# Side-chain recognition between a nanobody and PqqD

The target was PqqD from Lysobacter, a peptide chaperone of pyrroloquinoline quinone biosynthesis, and the binder was a nanobody of 114 residues. All structures and outcomes described here were computed predictions, and none was measured in an experiment.

Target sequence: MATLTPSSVLRLASGVRLCRDVVRGQWVLLAPERVIELDDIAYEVLARLDGQGDINSLVALLSRDFQADPSQISDDVMELLDVLHGKQLLCK

Starting nanobody: QVQLVESGGGLVQAEGSLRLSCLVSGDISDAVYMGWYRQAPGKQREFVARIWSSGRTEYADSVRGRFTISKDNSKKTLYLQMGSLQPEDTAVYYCRLGLPDDYWGQGTQVTVSS

In silico complex, binder last:
């Protein structure tokens, strides 16, 4: 699979959706053969994937919404997205 | 397979300190973050502290300035240094390895008496 770059545009892969697990009081990714529990930061990143903006714009949104320096969070956000993309939970 | 084993909990008087440890067995080289959560009886589990693979840390407001998260990669151990403990810090504390796979420990009880 191609490596992500800051100009990549991502969305949830086919058959993957973000859902609230009301029994456990947390967000999950539902995938065809697995459920992935999300912590609050993973949820906030994934909730902002709209298939329109690139990773740079996603980092800017997160930086604004959480009052964080974009240079400090961009590597963490890129690493999280790269891992999920490599697991085929995201697609370009 | 990854297993997480917490230790260091116990009974402590208010204003006291404890250090929690979480020993990780298995390969953690691709974990995005490690962290601590806690759950008091009858309440939902809440975030306490997180450390990213980059070393960047985050804390819940209720513990900022009193707790310190750290890790020792050579020992595969995550730590939570808890200072100035108060009765409201009483909870079961869980360590967590974040994505790509989500792993939780079994928890360690921390009880703070007044």
């Amino acid at each position: 699979m191609a490596t992500l770059t800051p100009s990549s545009v991502l969305r949830l892969a086919s058959g993957v959706r973000l859902c609230r697990d009301v029994v456990r009081g947390q967000w999950v990714l539902l995938a065809p053969e697995r459920v992935i529990e999300l912590d609050d930061i993973a949820y906030e990143v994934l909730a902002r994937l709209d298939g329109q903006g690139d990773i740079n714009s996603l980092v800017a949104l997160l930086s604004r919404d959480f009052q964080a320096d974009p240079s400090q969070i961009s590597d963490d956000v890129m690493e999280l997205l790269d891992v999920l993309h490599g697991k085929q939970l995201l697609c370009k | 397979q990854v297993q997480l084993v917490e230790s260091g909990g116990g009974l402590v008087q208010a204003e006291g300190s404890l250090r929690l440890s979480c020993l990780v067995s298995g390969d953690i080289s691709d974990a995005v973050y490690m962290g601590w959560y806690r759950q008091a009886p009858g309440k939902q589990r809440e975030f306490v502290a997180r450390i990213w693979s980059s070393g960047r840390t985050e804390y819940a407001d209720s513990v900022r300035g009193r707790f310190t998260i750290s890790k020792d990669n050579s020992k595969k151990t995550l730590y939570l240094q808890m200072g100035s403990l108060q009765p409201e810090d009483t909870a079961v504390y869980y360590c967590r390895l974040g994505l790509p796979d989500d792993y939780w420990g079994q928890g360690t009880q921390v009880t703070v008496s007044s």

Residues are numbered sequentially along each chain, without an antibody numbering scheme. In the starting model, the nanobody sat on a surface of mixed acidic and aliphatic character. In its CDR1, Val32 lay against target Leu80 and Val83, and Tyr33 formed a hydrogen bond with target Asp39. In CDR2, Arg50 paired with target Asp39 and Asp40, Trp52 covered target Ile41 and Asp76, Ser53 bonded to target Glu79, and Ser54 and Arg56 converged on target Asp76.

In CDR3, Leu99 met target Leu80 and Leu84, while Pro100 rested on target Val83 and Lys87. Target Glu37 accepted a hydrogen bond from the binder's framework Trp104 and lay near the like charge of binder Asp102. Each step was applied to the best design so far, called the parent.

## Step 1: P100V

P100V appeared beneficial to predicted binding. At this CDR3 position, valine kept the proline's contact with target Lys87 but left Val83. Elsewhere, binder Trp52 reached target Leu80, and binder Arg56 moved off target Gln72. Removing the proline ring may have let the loop settle more comfortably while retaining a small nonpolar side chain. The variant became the parent.

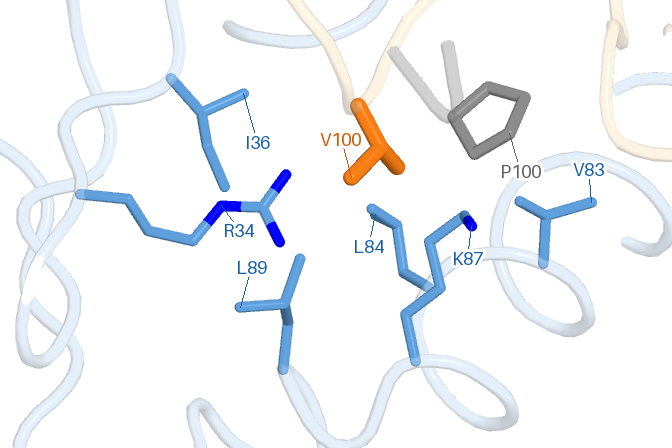
P100V, with the old side chain in gray, the new one in orange, and target residues including Val83, Leu84 and Lys87 in blue. In every panel, a dashed line is a polar contact in that particular model; the description keeps to bonds found in a majority of the models.

## Step 2: D30N/V32L/S53L

The D30N/V32L/S53L mutant looked like a long step backward in the prediction, and it could not be placed reliably on the target. In the parent, Asp30 formed a salt bridge with target Lys87, Val32 fitted against target Glu79, Leu80 and Val83, and Ser53 bonded to target Glu79. The replacements removed a charge, added bulk and deleted a hydroxyl all at once, so their separate costs were unknown.

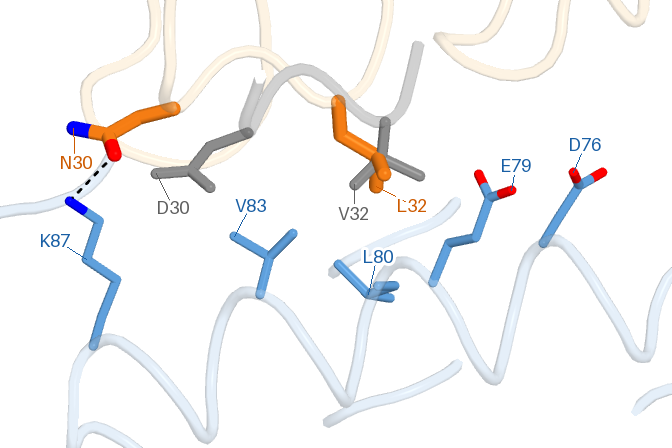
V32L and D30N beside target Glu79, Leu80, Val83 and Lys87.

## Step 3: V32E

As modelled, V32E rendered the binder far less sticky toward the target, and no dependable pose emerged. Binder Val32 had occupied a largely nonpolar patch formed by target Leu80, Val83 and the side of Glu79. A glutamate there would probably have to shed water while approaching another negative charge, and both are costly.

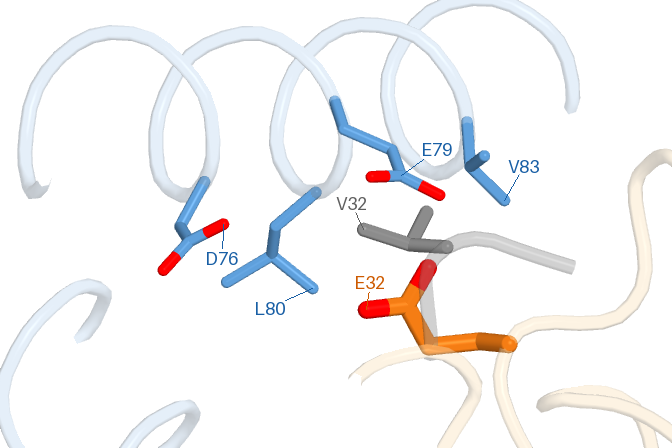
V32E among target Asp76, Glu79, Leu80 and Val83.

## Step 4: S54F/L99Y/V100G

S54F/L99Y/V100G appeared severely detrimental to predicted binding, leaving the arrangement of the complex uncertain. Phenylalanine could not reproduce the hydrogen bond from binder Ser54 to target Asp76. Tyrosine may have been too large for the site of binder Leu99 among target Ala42, Leu80 and Leu84, and glycine offered no side chain to target Lys87. Any of these could have contributed.

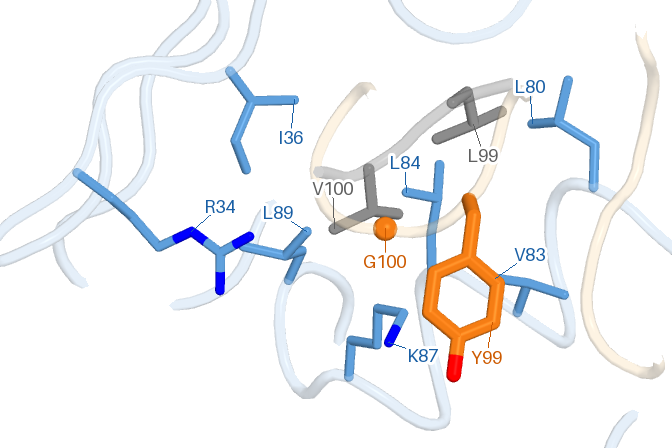
L99Y and V100G, with the variant laid onto the parent's pose, near target Leu80, Leu84 and Lys87.

## Step 5: S54G/R56K

The S54G/R56K mutant looked like a major setback in the calculation and yielded no trustworthy pose. Both parent residues had engaged target Asp76, Ser54 through a hydrogen bond and Arg56 through a salt bridge. Lysine preserved the charge but lacked the flat, forked guanidinium that suits a carboxylate, and glycine had no hydroxyl. Keeping a positive charge was apparently insufficient.

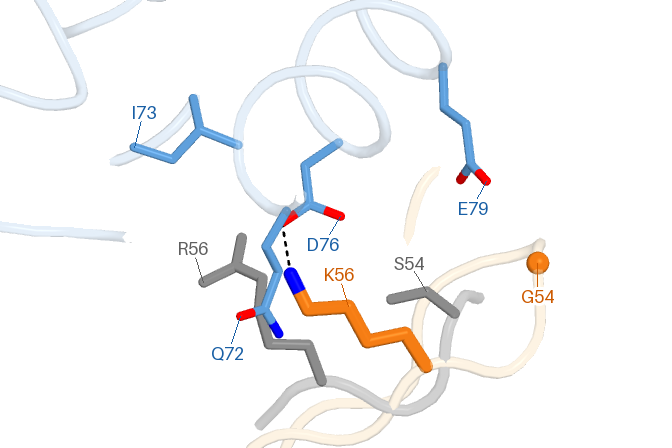
R56K and S54G near target Gln72, Ile73, Asp76 and Glu79.

## Step 6: Y33Q

In the model, Y33Q made the binder much less sticky, and its position on the target became unclear. Binder Tyr33 had bonded to target Asp39 while lying against both that residue and Ile41. Glutamine can also donate hydrogen bonds, so the loss suggested that the reach, rigidity and broad face of the ring mattered.

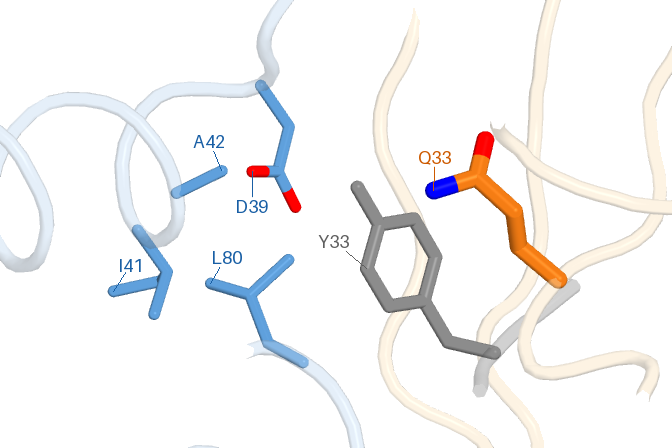
Y33Q with target Asp39, Ile41, Ala42 and Leu80.

## Step 7: D30G/V32I/V100L

D30G/V32I/V100L appeared detrimental to computed binding. Binder Leu100 extended to target Ile36 and Leu84, but Gly30 gave up the salt bridge with target Lys87, and Ile32 no longer met target Val83. Binder Arg96 also lost a hydrogen bond to the backbone of target Glu37, and binder Asp101 its pairing with target Arg34. The added nonpolar contact seemingly did not repay these losses.

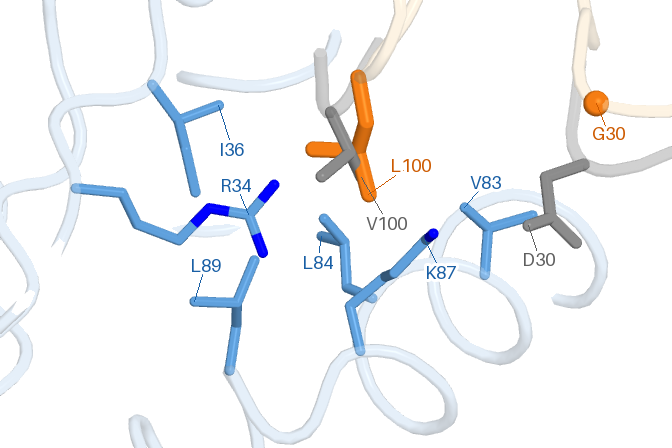
V100L and D30G near target Ile36, Val83, Leu84 and Lys87.

## Step 8: V32A/R96N/D101N

The V32A/R96N/D101N mutant looked like a step backward in predicted affinity. Its pose was too uncertain to interpret, so only the parent's contacts offered clues. Alanine would cover less of target Leu80 and Val83, binder Asn96 might fall short of the backbone of target Glu37, and neutral binder Asn101 could form no salt bridge with target Arg34.

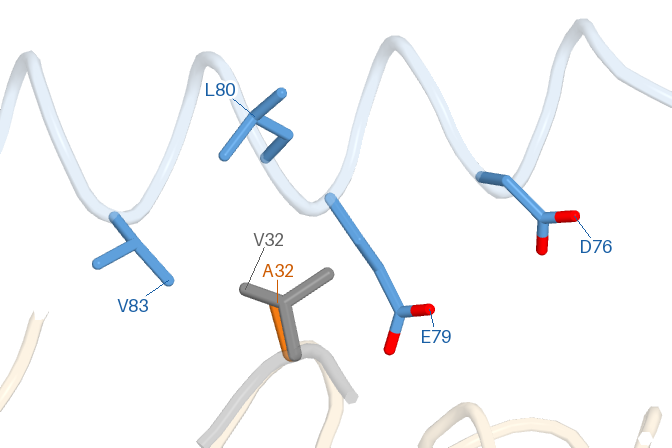
V32A facing target Glu79, Leu80 and Val83.

## Step 9: D30A/D101E

By prediction, D30A/D101E left the binder less sticky toward the target. Binder Ala30 lost the salt bridge with target Lys87 and only grazed Val83, while the longer binder Glu101 paired with target Lys87 in place of Arg34. The lysine thus kept an acidic partner, but the arginine lost its own, which may explain the decline.

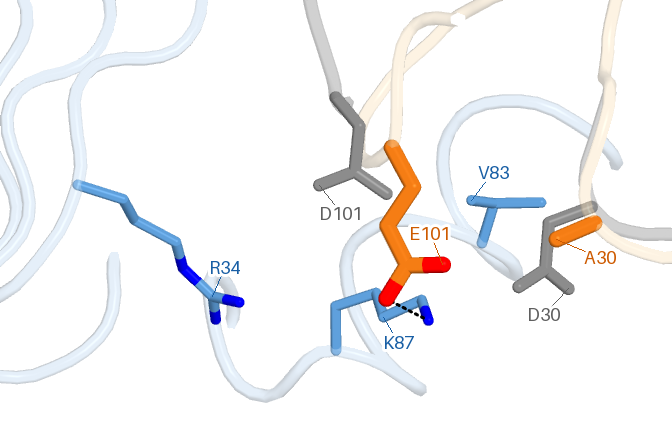
D101E and D30A with target Arg34, Val83 and Lys87.

## Step 10: S53N/L99T

The S53N/L99T mutant looked like an improvement in the model. Binder Asn53 kept the hydrogen bond to target Glu79 and also lay against that residue. Binder Thr99 made no lasting contact where leucine had met target Ala42, Leu80 and Leu84, but its neighbor Val100 now reached target Ile36 and Leu84.

In CDR2, Arg56 regained target Gln72, whereas Arg50 lost target Asp39 and Trp52 lost target Leu80. The benefit could have come from the asparagine, from a resettled CDR3, or from both. This variant, which also carried P100V, became the parent.

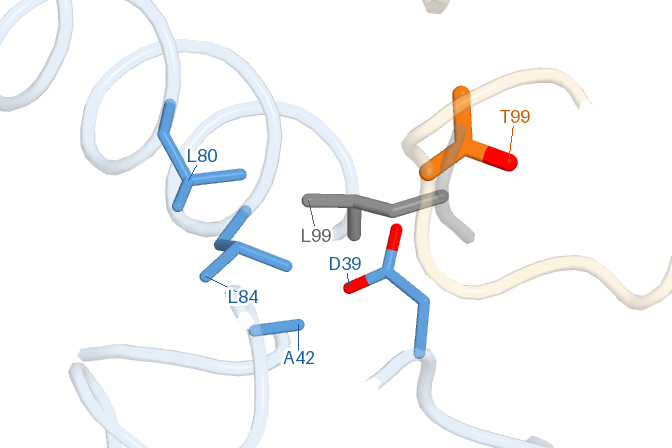
L99T near target Asp39, Ala42, Leu80 and Leu84.

## Step 11: D30N

D30N appeared inconsequential for predicted binding, and the parent was retained. Binder Asn30 still lay against target Val83 and Lys87, although the salt bridge disappeared and binder Val100 left target Leu89. The charge at binder position 30 therefore seemed dispensable in this parent, provided a side chain of similar shape remained.

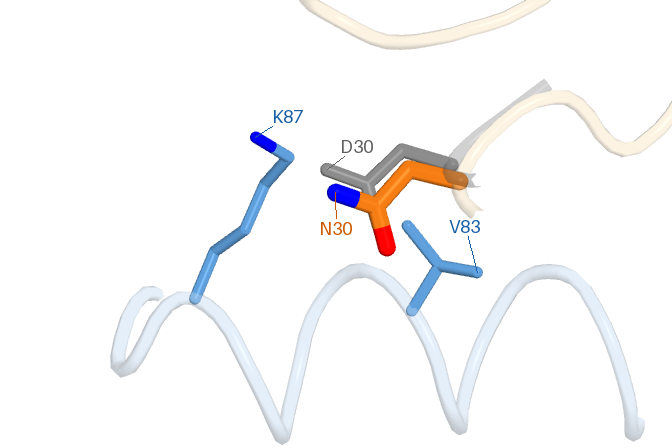
D30N beside target Val83 and Lys87.

## Step 12: D30N/A31S/G98P

As computed, D30N/A31S/G98P rendered the binder far less sticky, with no reliable placement on the target. In the parent, Ala31 only brushed target Glu79 and Gly98 had no persistent partner, so lost contacts explained little. Because D30N alone had been tolerated, the cause presumably lay in the other replacements or in the combination. Proline restricts the backbone far more than glycine and may have strained this version of CDR3.

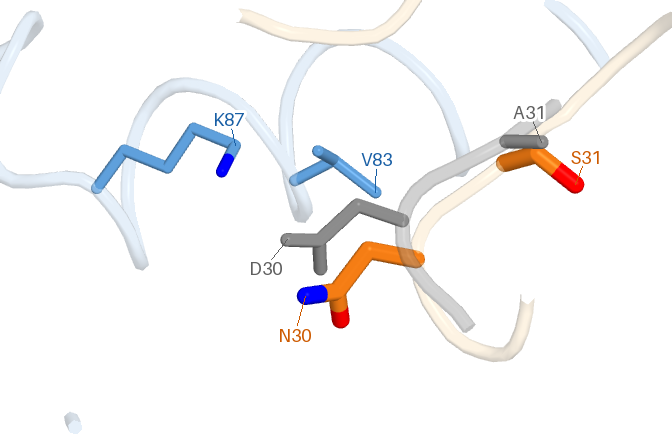
D30N and A31S, with the variant superposed on the parent's pose, near target Val83 and Lys87.

## Step 13: A31S

The A31S mutant looked like a wash in the prediction and was not adopted. Binder Ser31, like the alanine, made only glancing contact with target Glu79. With both CDR1 replacements of step 12 now tolerated singly, suspicion fell on the proline in that sequence context, although a joint effect remained possible.

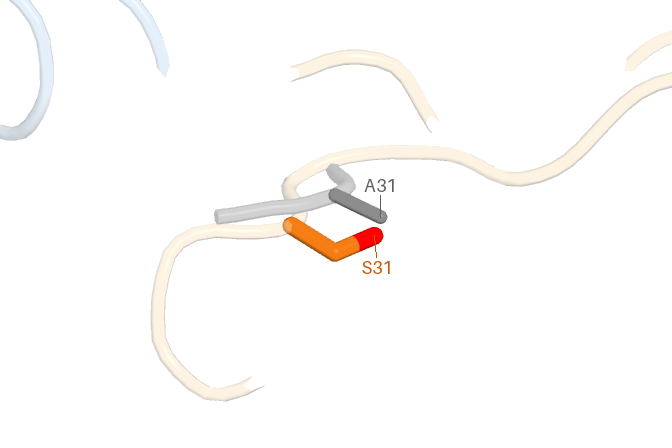
A31S, with no target residue close enough to be drawn.

## Step 14: S54N/R56L/V100Y

S54N/R56L/V100Y appeared strongly detrimental to modelled binding, and no credible pose was found. Leucine could not replace the salt bridge from binder Arg56 to target Asp76, and asparagine altered the reach of the adjacent hydrogen bond donor. Tyrosine may also have crowded the site that binder Val100 occupied among target Ile36, Leu84, Lys87 and Leu89.

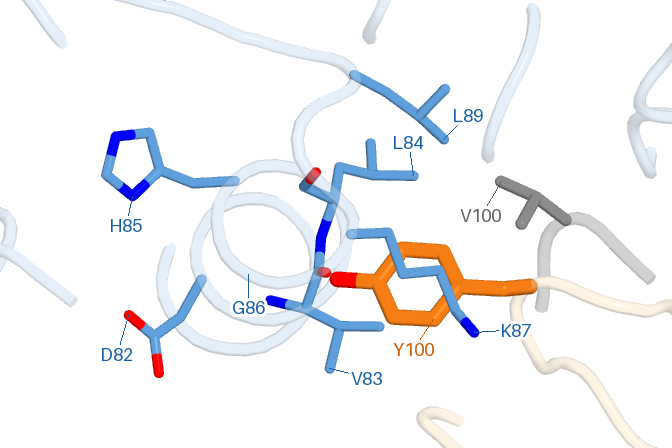
V100Y, with the variant laid onto the parent's pose, near target Val83, Leu84, Lys87 and Leu89.

## Step 15: R50H/R56N/V100I

In the calculation, R50H/R56N/V100I made the binder much less sticky and left its orientation unresolved. Binder Arg50 had paired with target Asp40, and binder Arg56 with target Asp76. Their shorter, largely neutral replacements probably complemented this acidic surface poorly, though the effect of the isoleucine could not be separated.

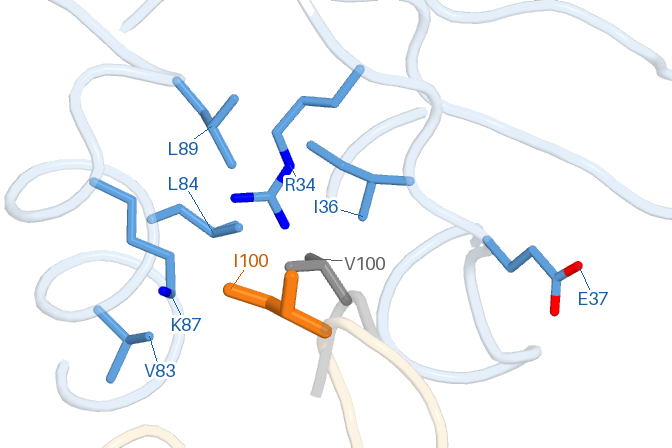
V100I among target Ile36, Leu84, Lys87 and Leu89.

## Step 16: S54K/R56S/V100I

The S54K/R56S/V100I mutant looked like a large loss in predicted affinity, again without a well-defined complex. In effect, the binder's hydroxyl and positive charge facing target Asp76 had traded places. The result suggested that their geometry mattered, but V100I was present here too and could have shared the responsibility.

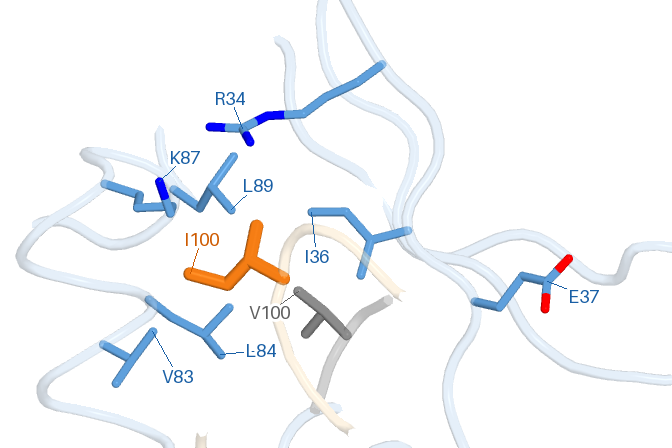
V100I with target Arg34, Ile36, Glu37, Leu84 and Lys87.

## Step 17: G98H

G98H appeared detrimental to computed binding. Where glycine had made no stable contact, binder His98 merely skimmed target Glu37, Ala42 and Leu80. Binder Val100 left target Leu84, and binder Asp101 lost the salt bridge it made in this parent with target Lys87. The imidazole seemed to disturb the loop without gaining a firm contact in return.

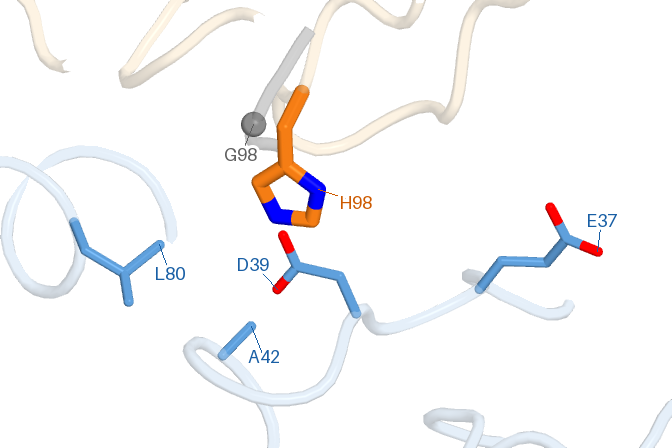
G98H near target Glu37, Asp39, Ala42 and Leu80.

## Step 18: N53L

As modelled, N53L rendered the binder less sticky toward the target. Binder Leu53 still lay against target Glu79 but could not form the hydrogen bond. Because leucine and asparagine are similar in size, this single replacement pointed fairly directly to the value of a donor beside the carboxylate.

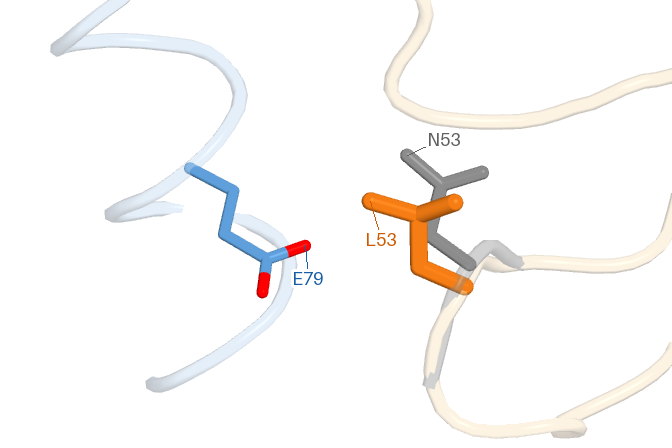
N53L beside target Glu79.

## Step 19: A31S/G98P/T99L

The A31S/G98P/T99L mutant looked like a large improvement in predicted binding and became the parent. Binder Pro98 rested on target Asp39 and the restored Leu99 on target Ala42, whereas neither position had held a steady contact in the previous parent. Binder Ser31 still only brushed target Glu79. Binder Val100 and Asp101 lost the same contacts as in step 17, so those losses alone had probably not decided that outcome.

The contrast with step 12 was instructive. There, A31S/G98P had accompanied binder Asn30 and Thr99, and here it accompanied Asp30 and Leu99. A stiffened loop may have been useful only with leucine next to the proline, although no variant isolated that pairing.

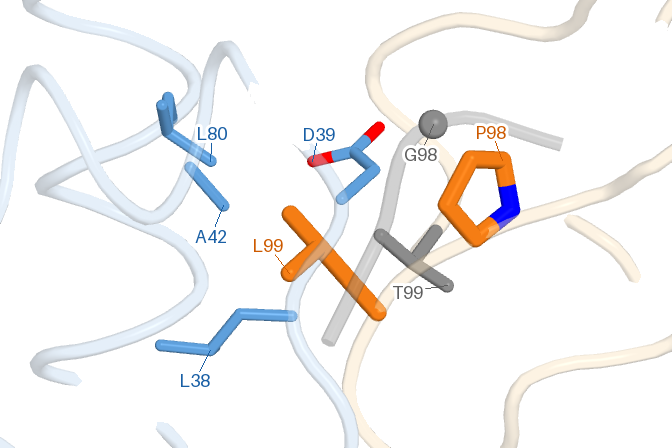
T99L and G98P with target Leu38, Asp39, Ala42 and Leu80.

## The resulting design

The best design was that of step 19, which was predicted to bind far better than the starting nanobody and had a confidently modelled interface. It carried A31S/S53N/G98P/P100V, with position 99 returned to its original leucine.

Final sequence: QVQLVESGGGLVQAEGSLRLSCLVSGDISDSVYMGWYRQAPGKQREFVARIWNSGRTEYADSVRGRFTISKDNSKKTLYLQMGSLQPEDTAVYYCRLPLVDDYWGQGTQVTVSS

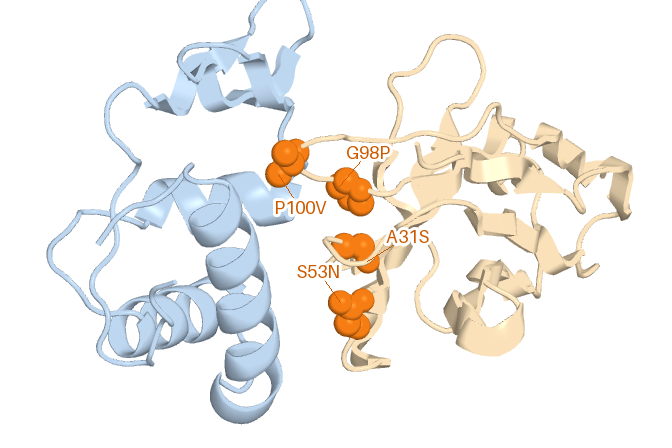
The whole final complex, with the target in pale blue, the binder in pale orange, and side chains that differ from the start as orange spheres.

## What PqqD asked of a binder

The predictions favored well-placed donors and positive charges opposite the target's acids. Binder Tyr33 served target Asp39, Arg50 served target Asp40, Ser54 and Arg56 shared target Asp76, and Asn53 served target Glu79. Single replacements supported the tyrosine and the donor at position 53, whereas the evidence for the others came from combined changes.

Against the nonpolar parts of the target, the models favored compact side chains: binder Val32 on target Leu80 and Val83, Val100 beside target Lys87 and Leu89, and Pro98 together with Leu99 over target Asp39 and Ala42. Binder Trp52 covered target Ile41, Asp76 and Leu80 but was never varied. Binder positions 30 and 31 each tolerated a conservative change.

The predictions disfavored an acid at binder position 32, leucine at 53 and histidine at 98. They also went against every combination that replaced binder Ser54 or Arg56, or that cut Asp30 down to glycine or alanine. Proline at position 98 appeared in both a large predicted loss and a large predicted gain, so it was best judged together with its neighbors.